A nanobody against a GCN5-related N-acetyltransferase

The target is a GCN5-related N-acetyltransferase from Ferrimonas balearica, and the sequence shown may be a single domain of the protein.

Target sequence: MNGISAHWLSPVQAPLASRFYAAEGQKERARRDERIAVLRDADGTIIAAARLSPRGDAWLLRALQVARHCQGQGLARQLMQFVLSQPQPLWCFSLPHLQPFYRSLGFVVPDAAGVPAAIADPFAAYCRTQPLVILYAPGAD

Starting nanobody: QLQLVESGGGLVQAGGSMRLSCAASRNIDNDNLGWHRQAPGKQRELVAKIYRSFTYYADSVKGRFTISRDNTKNTVYLQMNSLKVEDTAVYYCAAYDFSEDKKYWGQGTQVTVSS

Computed backbone of the complex, before any changes:
């Protein structure tokens, strides 16, 4: 895919991701204490974004979003491969039908005893409104 | 720039213990830190890694080796217990700097386990 590039935003660039989410109708705001990955097209426009939100010592994947006009082109996978090329361990709360997507990227279902409280506590709250599963990727070597 | 210097290697009898140290030239609080080893004629393999409170161990060393760090000394450690002859290798310290997207390696320290 020529002309599409992946980047980690600097903390001062977080508003660029927030504008992307707003343009896509999302309430998500990127924060300066997060790690934010984006895809840009050939014109430099952000067309996909993901937030890694700190939860204690853990990182939680939030707000993986591809621009509506670019969906169906494998961009979510491309962005996640970029994110997972770095060695940070990463947690996510997946809808059940999205499990095959995350598992194909190397996420696994963790043992319950291995889930830190900083992940388990917010997970319980999110599950009150929808069924979710906890997935974990150990990060690149 | 990050420099890593290993120490603590040497000769040890099977069943013995040894602690390796890796001193970093800067603060490593937010780095992914690890120990790798390379036995003669084999590819380098990951032994253990630590990122914040998260650790990982290769199956071959699980329960015998412990990775730890002291951030006030910018140092990462590998405590090796119940050593076996097959643990003989050059052990390398590694650190991944997320802001530079770059992995740094030490020069390595030889560990030799004799029967």

The site is made largely of loops, including the target's D57, the stretch from Q86 to P89 and the C-terminal tail, alongside strand residues such as A58 and W59. The nanobody meets it with all three complementarity-determining regions (CDRs). Residues are numbered sequentially along each chain, without an antibody numbering scheme.

All structures and outcomes here come from computational prediction, and none from experiment. Each design makes one swap in the parent, the best nanobody so far, and is judged against it.

1. Y96→K, in CDR3, is predicted to be harmful. The parent's tyrosine rests against the target's P87, whereas the lysine design has no dependable modelled position on the target. Aromatic rings stack well on proline, and a flexible, charged chain is probably a poor substitute. The starting nanobody remains the parent.

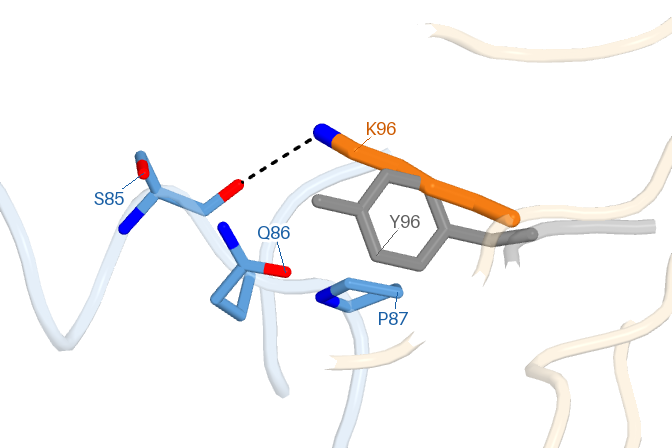
Y96→K beside target S85, Q86 and P87, with the old side chain in gray, the new one in orange and the target's residues in blue. Throughout, dashed lines are the polar contacts of just the one model drawn; some don't hold up in repeat predictions, and the text doesn't count them.

2. In CDR2, Y51→L is predicted to be harmful as well. The tyrosine hydrogen-bonds to the target's W59 and lies against its Q88 and P89. Leucine offers neither a hydroxyl nor a flat ring, which may be why the modelled complex becomes uncertain. Y51 stays.

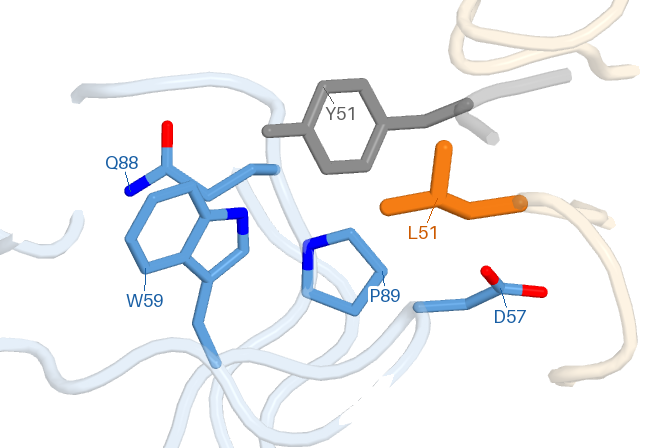
Y51→L among target D57, W59, Q88 and P89.

3. The prediction for Y51→W is also harmful, and the swap is dropped. No reliable arrangement replaces the tyrosine's contacts with target W59, Q88 and P89. Aromatic character alone seems insufficient, since tryptophan is bulkier and carries its polar group in a different place.

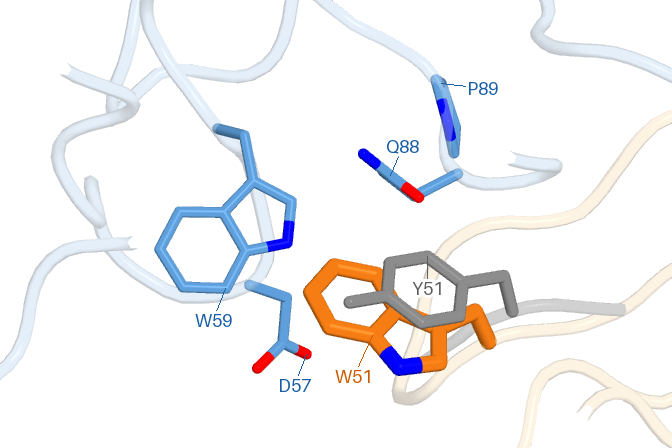
Y51→W with target D57, W59, Q88 and P89.

4. Y96→F is predicted to be helpful. The CDR3 ring keeps its contact with the target's P87 and now meets Q86 too, while the binder's Y51 loses its packing against target Q88. Taken with the lysine result, this suggests that position 96 benefits from a ring and sits better without the hydroxyl. This design becomes the parent.

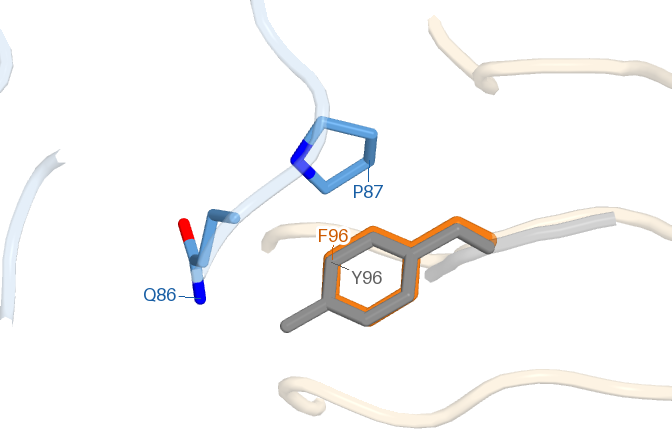
Y96→F next to target Q86 and P87.

5. Y51→S is predicted to be very harmful. In the new parent, the tyrosine hydrogen-bonds to the target's W59 and packs against both W59 and P89. With serine, the nanobody cannot be placed with confidence. A hydroxyl so close to the backbone probably cannot reach the same partner, and the ring's surface is gone. The parent stands.

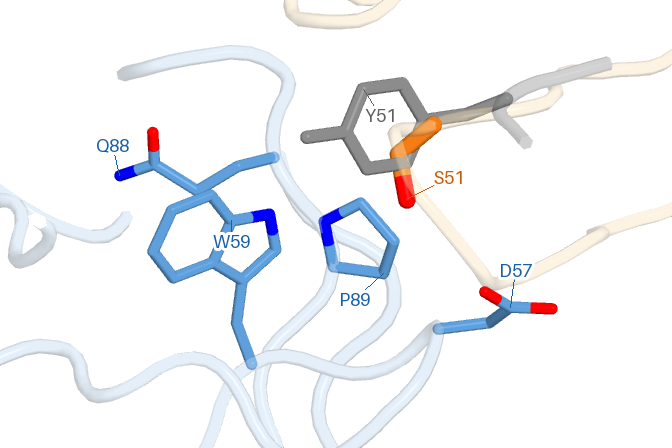
Y51→S near target D57, W59, Q88 and P89.

6. The CDR3 swap F98→K comes out as strongly harmful in the prediction and is not kept. The phenylalanine lies across the target's R35, Q86, P87 and Q88, while the lysine design yields no trustworthy complex. A likely reason is that it exchanges nonpolar packing for a positive charge close to the target's arginine.

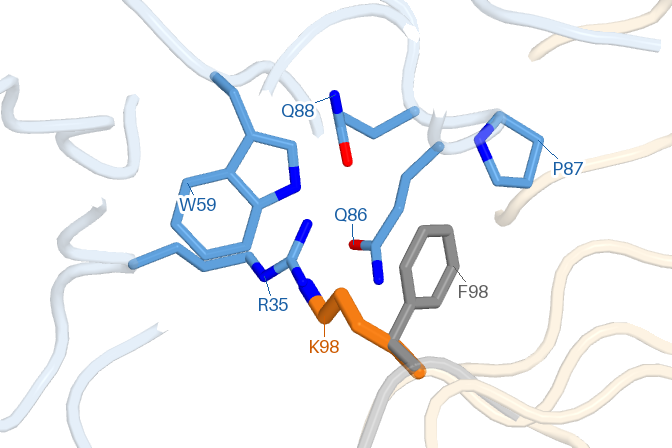
F98→K laid onto the parent's pose, with target R35, W59, Q86, P87 and Q88.

7. A very harmful effect is predicted for R52→L, in CDR2. The arginine hydrogen-bonds to the backbone of the target's D57 and leans on D57 and W59. Leucine can supply neither that bond nor a positive charge beside the aspartate, which may explain why its design finds no settled orientation. R52 is retained.

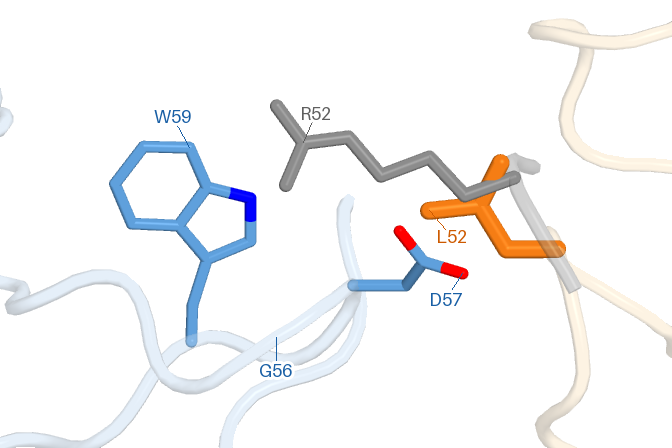
R52→L beside target G56, D57 and W59.

8. Y51→T is predicted to be very harmful, leaving the parent unchanged. The modelled complex is too doubtful to show new contacts. Like serine, threonine has a hydroxyl but is presumably too short to span the space that tyrosine fills between target W59 and P89.

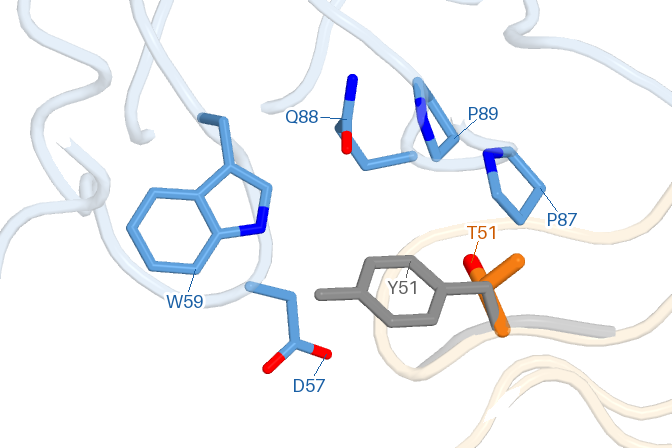
Y51→T superimposed on the parent's pose, with target D57, W59, P87, Q88 and P89.

9. For Y51→M, too, the predicted effect is severely harmful, and the nanobody's placement is unresolved. Methionine is longer than threonine but lacks both the ring that meets target P89 and the hydroxyl suited to target W59. All the swaps at this position point to a need for tyrosine's combination of shape, reach and polarity, and Y51 remains.

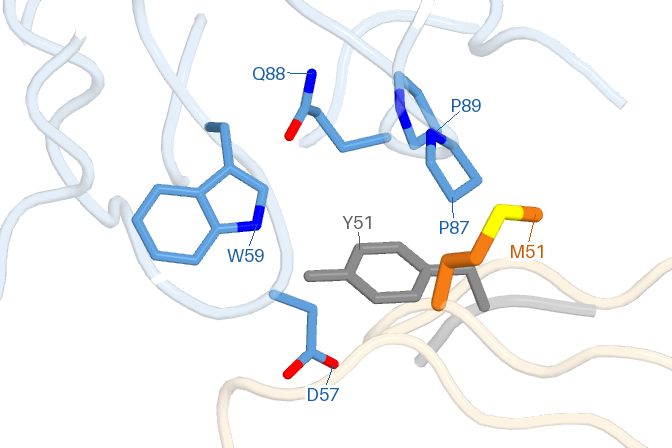
Y51→M among target D57, W59, P87, Q88 and P89.

10. In CDR1, N32→Y is predicted to be very harmful. The asparagine sits against the target's P87 and hydrogen-bonds to its backbone, whereas the tyrosine design has no convincing fit. The large ring may crowd a spot where binder and target loops already lie close. The swap is discarded.

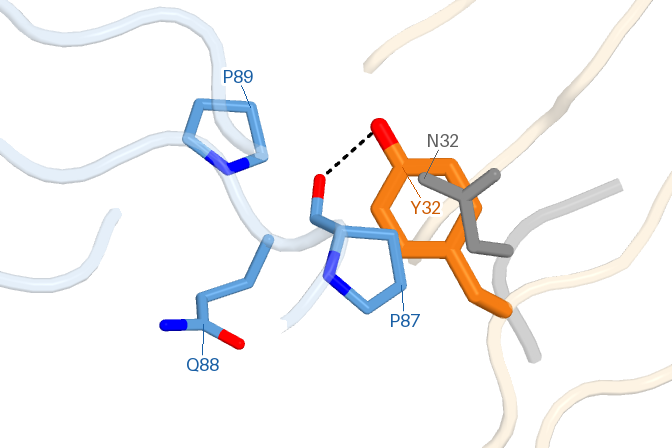
N32→Y next to target P87, Q88 and P89.

11. R52→K is predicted to be harmful, though less so than leucine at the same position. The arginine's contacts with target D57 and W59 give way to an uncertain complex. Keeping the positive charge may soften the loss, but lysine's amine apparently cannot replace the flat, hydrogen-bonding guanidinium group. The parent keeps its arginine.

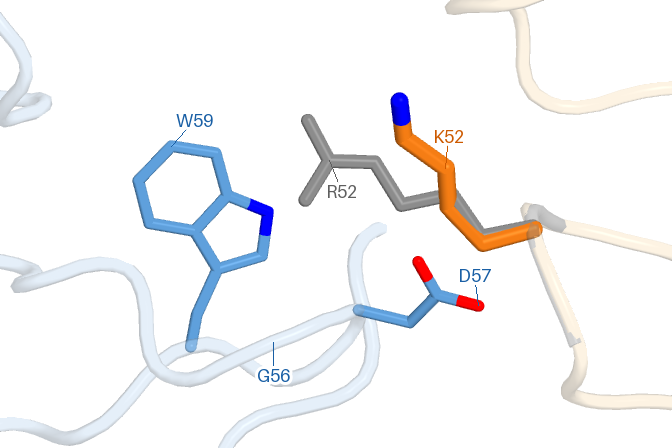
R52→K with target G56, D57 and W59.

12. The prediction for K103→H, in CDR3, is strongly harmful, so K103 stays. The lysine only grazes the target's D141, yet the histidine design cannot be positioned reliably. So slight a contact does not explain so large an effect, although losing a positive charge near the acidic end of the target could contribute.

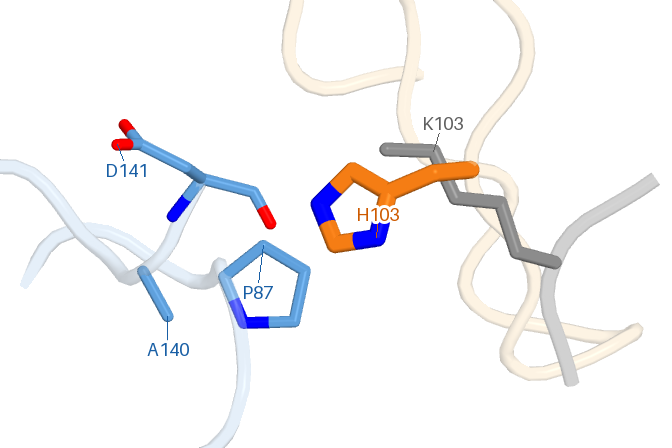
K103→H near target P87, A140 and D141.

13. F98→I is predicted to be helpful. Isoleucine keeps the packing against the target's R35 and Q88 and gives up that against Q86 and P87, while its backbone now hydrogen-bonds to R35 and Q86. The smaller nonpolar side chain may let the CDR3 main chain approach more closely. Elsewhere, the binder's K49 loses its salt bridge to target D141 but gains hydrogen bonds to the target backbone at P87 and P138. The binder's Y51 regains contact with target Q88, and its R52 comes off target W59. The benefit may therefore reflect a wider resettling of the interface. This design, carrying F96 and I98, becomes the parent.

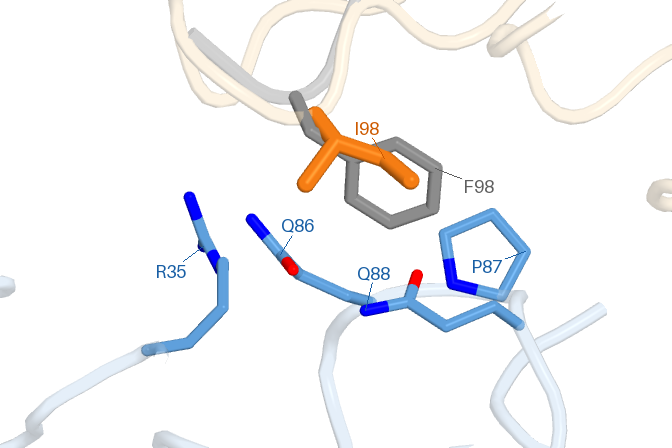
F98→I among target R35, Q86, P87 and Q88.

14. R52→D is predicted to be very harmful and is not carried forward. The parent's arginine still rests on the target's D57 and bonds to its backbone, but no credible complex emerges with aspartate. The short acidic side chain cannot donate that hydrogen bond and probably repels D57.

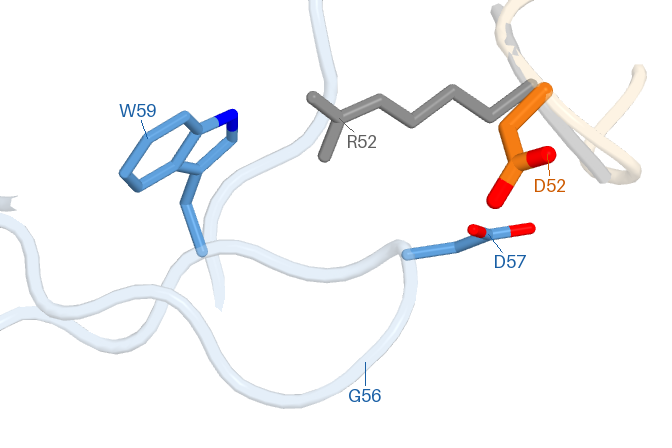
R52→D laid onto the parent's pose, with target G56, D57 and W59.

15. A helpful effect is predicted for N32→V, and the swap is kept. In this parent, the CDR1 asparagine packs against the target's P87 and Q88 and hydrogen-bonds to both the backbone and side chain of Q88. Valine preserves the packing without those bonds. Together with the tyrosine result, this suggests that compact size matters more here than polarity, perhaps because valine is easier to remove from water than an amide.

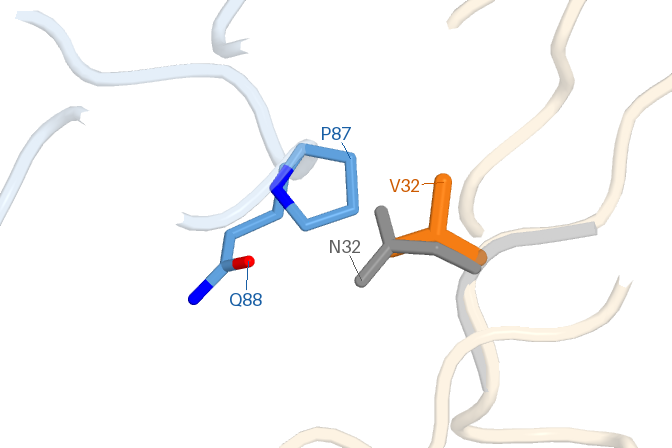
N32→V beside target P87 and Q88.

The best of the series is design 15, which combines N32→V, Y96→F and F98→I. It is predicted to be far better than the starting nanobody, and its interface is modelled with confidence.

Final nanobody: QLQLVESGGGLVQAGGSMRLSCAASRNIDNDVLGWHRQAPGKQRELVAKIYRSFTYYADSVKGRFTISRDNTKNTVYLQMNSLKVEDTAVYYCAAFDISEDKKYWGQGTQVTVSS

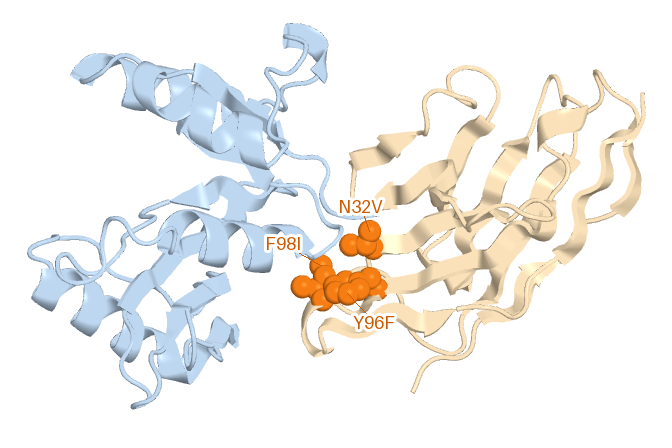
The whole final complex, with the target in pale blue, the binder in pale orange and the side chains that differ from the start as orange spheres.

The predictions favor a binder that covers the target's Q86 to P89 loop with well-sized nonpolar side chains: a compact valine at position 32, phenylalanine at 96 and isoleucine at 98, whose backbone also bonds to target Q86. In CDR2, they favor tyrosine at 51, linking target W59 to that loop, and arginine at 52 against target D57. Every replacement tried for these two is predicted to be harmful. Lysine is preferred to histidine at 103, where it bonds to the backbone of target D141 in the final model.

Other binder residues support the modelled interface, though no swap tests them. K49 bonds to the target backbone at P87 and from P138 to A140, S53 bonds to target D57, and F54 lies against a patch that includes target A58, P89, W91 and P116. The changes to avoid, according to the predictions, are lysine at 96 or 98, a bulky ring at 32, giving up the tyrosine at 51, and above all at 52, removing or reversing the positive charge.